Researcher: The target is a cytochrome c domain-containing protein from Bacteroidota.

Target sequence: MKKKIGMFFGAAFALVTSIDTANAQVKVPENITALMNKYTCSACHRVDARLVGPAYTDVSKKKYTDAKIVELIYKPVPENWPGYPPMAPMTQVPKEDALVLAKYINSLDAKAKK

Starting minibinder: SPEAFLDFLQQMQAKQPGIDEDQRRMMEEQTRLFEEWLLKKFPGERKERLLRRFFRSFRRRLKRGVPEALEIAIEDFRRLMREIA

Predicted starting complex, target first:
Amino acid sequence: MKKKIGMFFGAAFALVTSIDTANAQVKVPENITALMNKYTCSACHRVDARLVGPAYTDVSKKKYTDAKIVELIYKPVPENWPGYPPMAPMTQVPKEDALVLAKYINSLDAKAKK
Amino acid sequence: SPEAFLDFLQQMQAKQPGIDEDQRRMMEEQTRLFEEWLLKKFPGERKERLLRRFFRSFRRRLKRGVPEALEIAIEDFRRLMREIA
């Protein structure tokens, strides 16, 4: 009836290994990565974390239409994002590529992010 | 935060040597907006003078070459932020 002898150290060991565990990360399709690199979006944006500009997952939470996101790519409104530097208009992006990016951004709202 | 420009410079440096003319034009336009934004965040004659000097020097170096200009600007901007922040 004495106290148990079992002294267990499992939690600390498991915690170290879980840091290295491959959690589900936001997967970025290769065609999206190519567009982001081609038009230099990745210099200012990450999908799931703040960088220079807001994360695309935060943009998706605004519930913009695809067409509105396309409009904002060409005519950014800095007042929508207080505390962020202004984004330059991306006039070099063809409308069809801007629409592909907009649809990707909005797909992020339908997927759980971490 | 003002460190956003440092992040931008580092991201553009990581894309070397793959920066093409369209990306260079975007970098120049974005830099102009950053200068205006930082001037609003750091009011005062001395801070404005230091900021304008930094951006003038960066734009001058860009005419000679993007990789060198970015390398120098990253260090110069770190020093500038320590001085005026």

Modeller: However plausible they look, all structures and binding effects here are predictions, not measurements.

Researcher: Compared with the starting design, does the D7R mutant have improved binding?

Modeller: Yes, predicted binding improves. In the binder's first helix, D7 only grazes the target's L51 and V52. Arginine rests against L51 and hydrogen-bonds to its backbone, so the added reach probably helps. This becomes the best design so far.

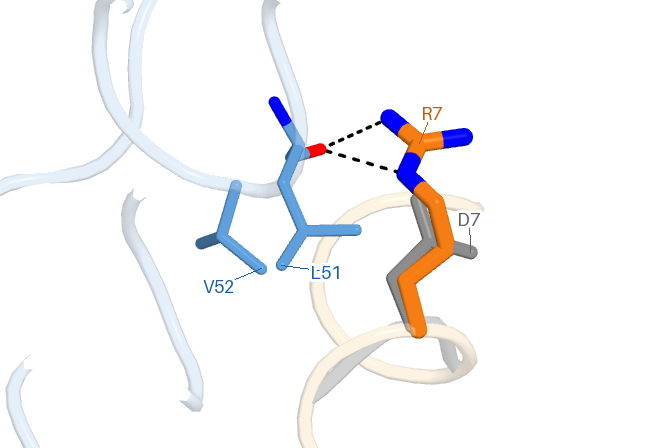
D7R beside the target's L51 and V52, with the old side chain gray, the new one orange and target residues blue. Here and below, any dashes link polar atoms that lie close in one sampled model; the description keeps to bonds found in a majority of the models.

Researcher: How do Q11F, K15R and L33Y together affect the thermodynamic favourability of binding?

Modeller: It is predicted to go down. Binder F11 touches the target's S42 and A43, whereas glutamine touched A43 and L51. Binder R15 keeps lysine's hydrogen bond to target N37 but loses S42, T40 and A43. On the second helix, Y33 extends leucine's contact with target A88 to P86 and P89. Other contacts shift too, so no single mutation can be blamed. None is kept.

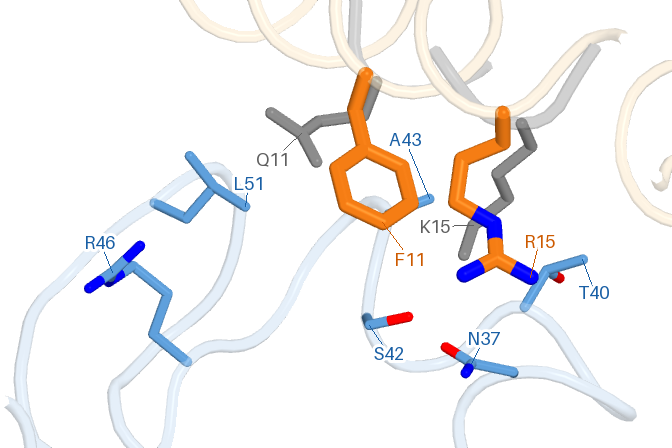
K15R and Q11F with the target's N37, S42, A43 and L51.

Researcher: Does M26I give the target a stronger partner than the best design so far?

Modeller: No, a weaker one in the predictions. On the binder's second helix, M26 lies against the target's T40 and M90. Isoleucine keeps M90 and picks up Q92 but leaves T40. Its shorter, branched shape may fit less well in this setting, and methionine stays.

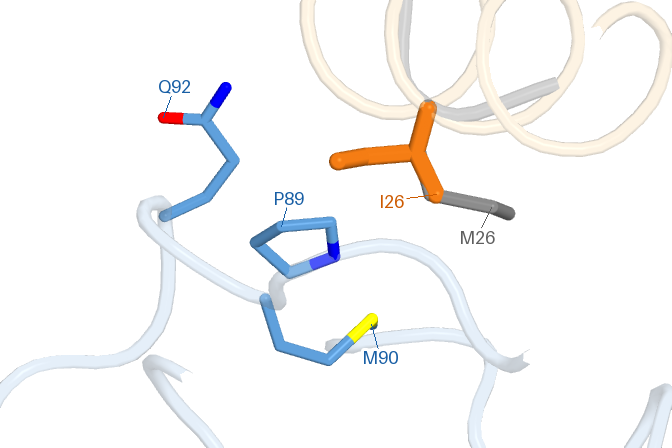
M26I near the target's P89, M90 and Q92, with the old binder laid onto the new pose.

Researcher: Does Q30H undermine what the best design so far does well?

Modeller: Yes, it undermines predicted binding. Q30, in the binder's second helix, hydrogen-bonds to the target's loop backbone at P86 and A88. Histidine keeps the A88 bond and touches M87, but loses the P86 bond. A rigid ring probably cannot match the geometry of glutamine's amide, so Q30 stays.

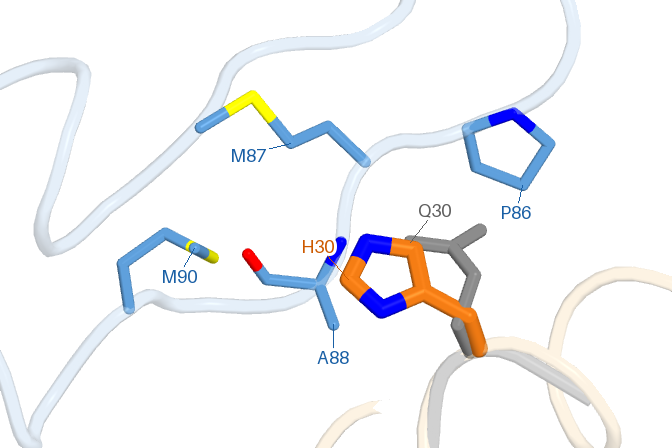
Q30H with the target's P86, M87 and A88.

Researcher: Suppose M26D is introduced. What happens to binding?

Modeller: Predicted binding decreases. Aspartate hydrogen-bonds to the target's Q92 but gives up methionine's contacts with T40 and M90. A short, charged group seems a poor substitute for that nonpolar packing, and the mutation is dropped.

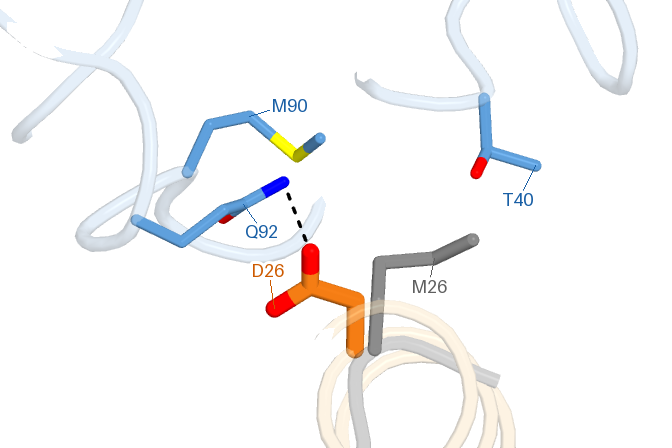
M26D with the target's T40, M90 and Q92.

Researcher: Gain, loss or no change from E29D?

Modeller: Essentially no predicted change. E29, on the binder's second helix, rests against the target's A88, while the shorter aspartate hardly reaches it. That contact appears to contribute little. The best design so far stands.

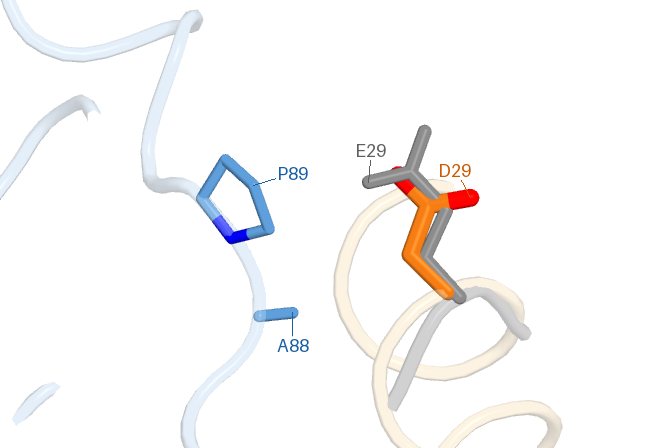
E29D beside the target's A88 and P89.

Researcher: Against the best design so far, does the E29Q mutant bind better?

Modeller: No, predicted binding is on a par. Glutamine removes the charge and only brushes the target's A88 and P89. Neither length nor charge seems to matter much here, and E29 is retained.

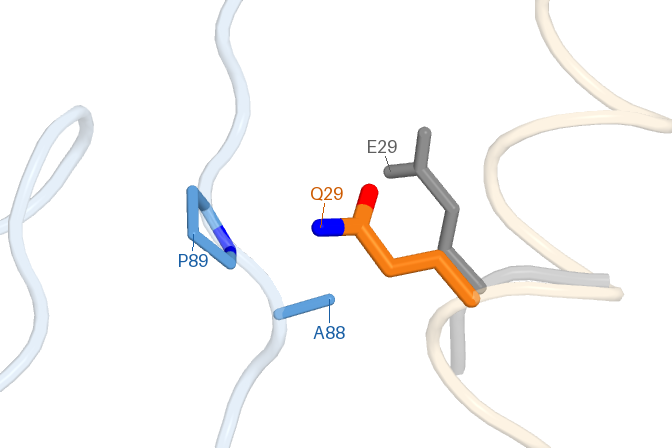
E29Q beside the target's A88 and P89.

Researcher: What does F34L do to the favourability of binding?

Modeller: It goes down in the predictions. Both side chains, on the binder's second helix, touch the target's P85, while binder contacts around target T40 rearrange. The contacts give no clear explanation, though an aromatic ring may cover proline better than leucine does. F34 stays.

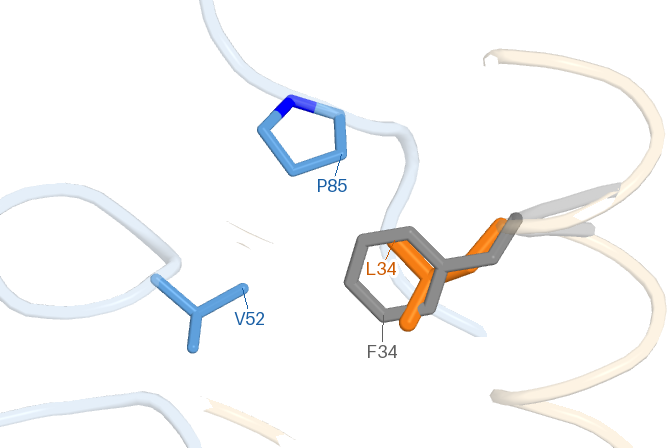
F34L with the target's V52 and P85.

Researcher: Would Q30I make a stronger partner for the target?

Modeller: No, a far weaker one is predicted. The mutant cannot be placed reliably on the target, so its contacts are unknown. Isoleucine's side chain cannot form glutamine's hydrogen bonds to the target's P86 and A88, which plausibly removes an anchor. It is discarded.

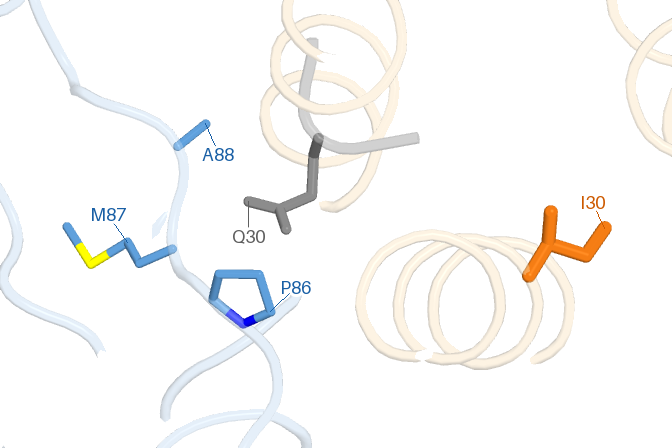
Q30I near the target's P86, M87 and A88, with the mutant laid onto the earlier design's pose.

Researcher: Does A4S undermine the best design so far?

Modeller: No, its predicted binding keeps pace. Near the start of the binder's first helix, alanine and serine both sit against the target's P85. The added hydroxyl brings no apparent benefit, so A4 remains.

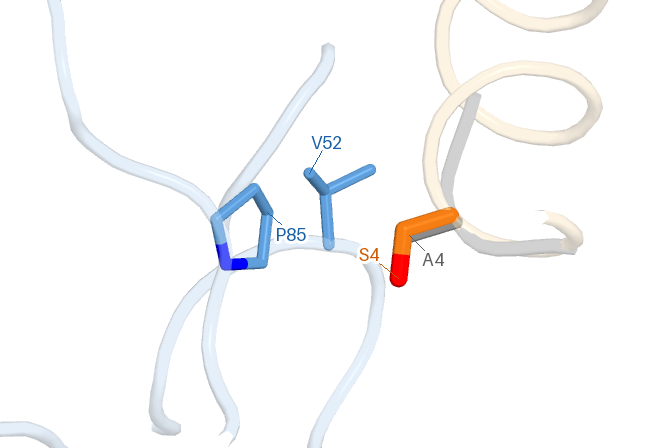
A4S with the target's V52 and P85.

Researcher: If L33F is introduced alone, what happens to binding?

Modeller: Predicted binding increases. Leucine touches the target's A88, whereas phenylalanine spreads across P86, A88 and P89. Aromatic faces pack well against proline rings, a likely reason for the gain. Elsewhere, binder F34 gains target V52, Q23 gains T40 and M26 gains Q92, while binder M12 leaves T40. Tyrosine reached the same loop residues earlier, but its companion mutations obscured its effect. The best design so far now carries D7R and L33F.

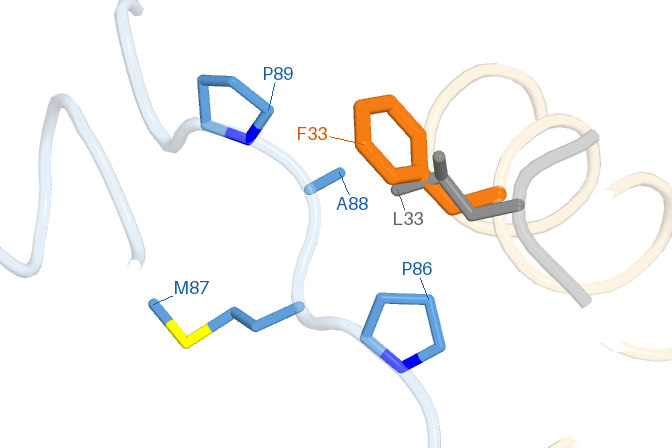
L33F with the target's P86, A88 and P89.

Researcher: Is Q30K a gain, a loss or no change?

Modeller: A large predicted loss. Lysine hydrogen-bonds to the target's T40 and touches C44, abandoning the backbone of P86 and A88. As with histidine and isoleucine, the result suggests that glutamine's particular hold on this loop is hard to replace. Q30 stays.

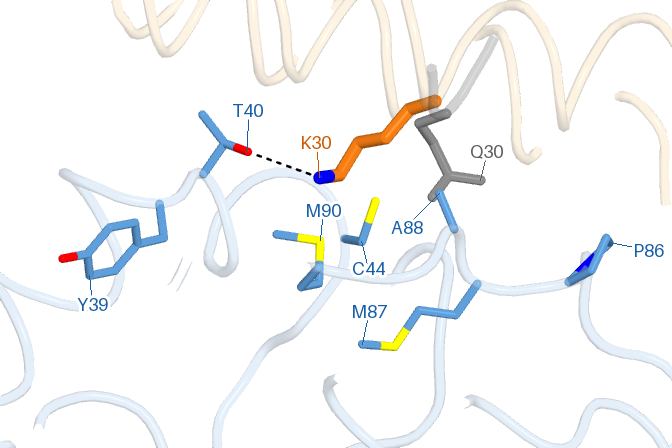
Q30K with the target's T40, C44, P86 and A88.

Researcher: Does a mutant combining R7L, F8V and M26I improve on the best design so far?

Modeller: No, predicted binding declines sharply. Binder L7 loses arginine's hydrogen bond to the target's L51. Next door, V8 touches target V52 instead of A43 and C44, where phenylalanine sat. Binder I26 keeps methionine's current partners, Y39 and Q92, and adds M90. A weakened first-helix grip is plausible, but the effects cannot be separated. The set is dropped.

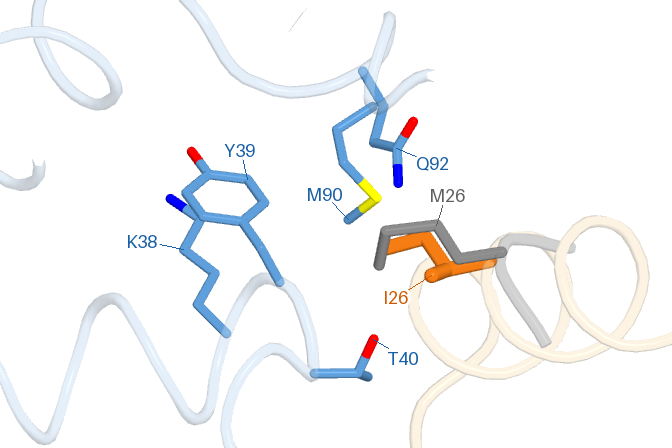
M26I with the target's Y39, M90 and Q92.

Researcher: How is the favourability of binding affected by M26F?

Modeller: It is predicted to be about the same. Phenylalanine trades the target's Y39 and Q92 for T40 and M90. Binder M12 regains target T40, but Q23 stops packing against it, Q30 packs less on A88, and K15 loses its hydrogen bond to N37. These changes may roughly cancel, and M26 remains.

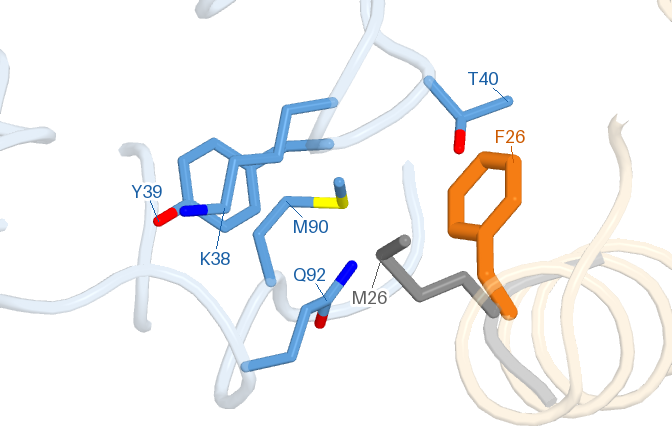
M26F with the target's Y39, T40, M90 and Q92.

Researcher: Do Q10R, Q11E and F34Q together give the target a stronger partner?

Modeller: No, a much weaker one in the predictions, with no dependable binding arrangement. Beforehand, binder Q10 has no lasting target contact, Q11 touches the target's A43 and L51, and F34 touches V52 and P85. Putting a charge and a polar amide against those nonpolar patches may be costly, though no mutation is isolated. None is kept.

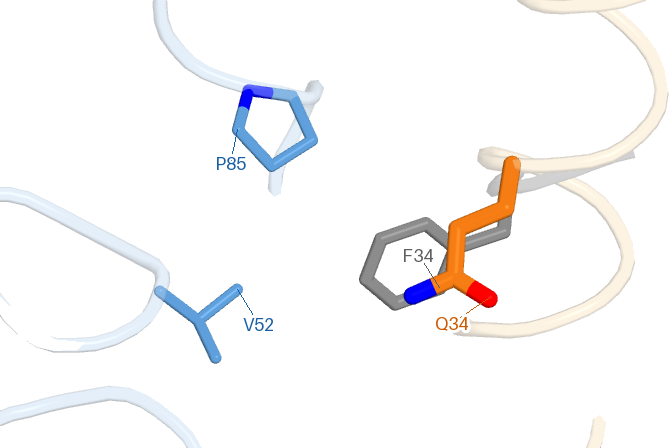
F34Q near the target's V52 and P85, with the mutant laid onto the earlier design's pose.

Researcher: Does K15M undermine what the best design so far achieves?

Modeller: No, it keeps pace in predicted binding. On the binder's first helix, lysine hydrogen-bonds to the target's N37 and S42, while methionine leans on T40 instead. Either those bonds add little or the packing compensates. K15 is retained.

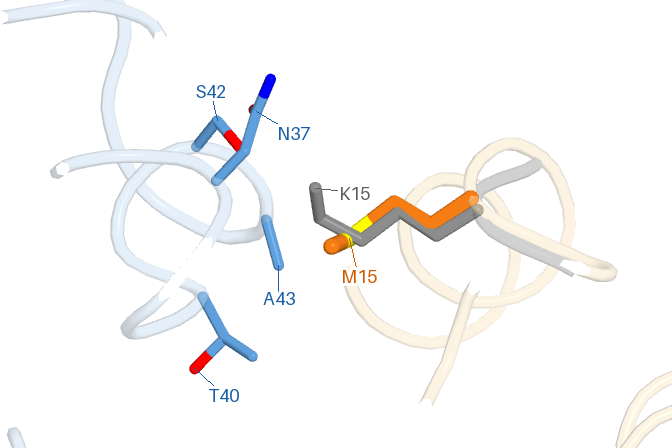
K15M with the target's N37, T40 and S42.

Researcher: Suppose D22M, M26I and E29S go in together. What happens to binding?

Modeller: Predicted binding increases, and the set is carried forward. D22, on the binder's second helix, has no stable target contact, but methionine there lies against the target's K38, Y39 and Q92. Binder I26 adds M90 to Y39 and Q92, S29 only skims A88 and P89, and K15 loses its bond to target N37. The new packing at position 22 is a tempting explanation, since M26I alone hurt an earlier design, but no mutant isolates it.

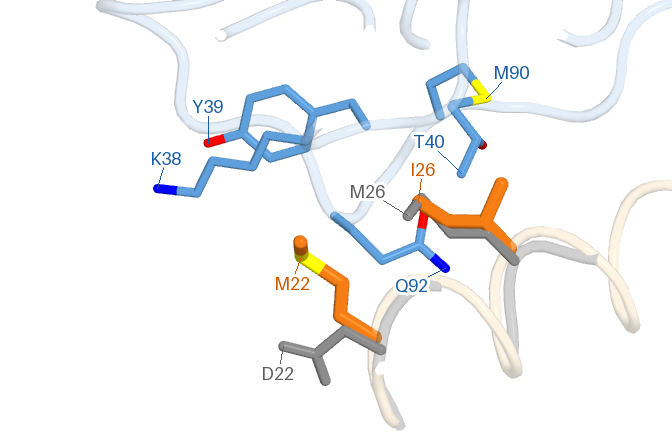
M26I and D22M with the target's K38, Y39, M90 and Q92.

Researcher: Which design is best overall?

Modeller: That last mutant, carrying D7R, D22M, M26I, E29S and L33F. Its interface is confidently modelled, and it is predicted to bind far better than the starting design.

Final sequence: SPEAFLRFLQQMQAKQPGIDEMQRRIMESQTRFFEEWLLKKFPGERKERLLRRFFRSFRRRLKRGVPEALEIAIEDFRRLMREIA

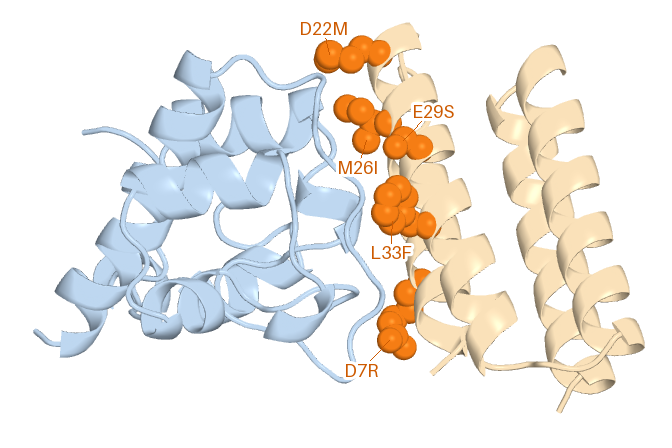
The final complex, with the target pale blue, the binder pale orange and side chains that differ from the start as orange spheres.

Researcher: What does this target want from a binder?

Modeller: The predictions favor glutamine at binder position 30, hydrogen-bonding to the backbone of the target's P86 and A88. Around it they favor aromatic rings on that proline-rich loop, from binder F33 and F34. Binder W37 also lies there, though it is never varied.

On the first helix, they favor arginine at position 7, reaching the target's L51 backbone. Binder F8 and Q11 cover the target's A43, C44 and L51, but are tested only in combinations.

On the second helix, nonpolar side chains at 22 and 26 appear to suit the surface around the target's Y39, M90 and Q92, with the best choice at 26 depending on its context. Binder positions 4, 15 and 29 tolerate the single substitutions tried.

The predictions argue against replacing the binder's Q30, shrinking F34 or putting aspartate at 26. A new hydrogen bond need not help when it displaces better contacts.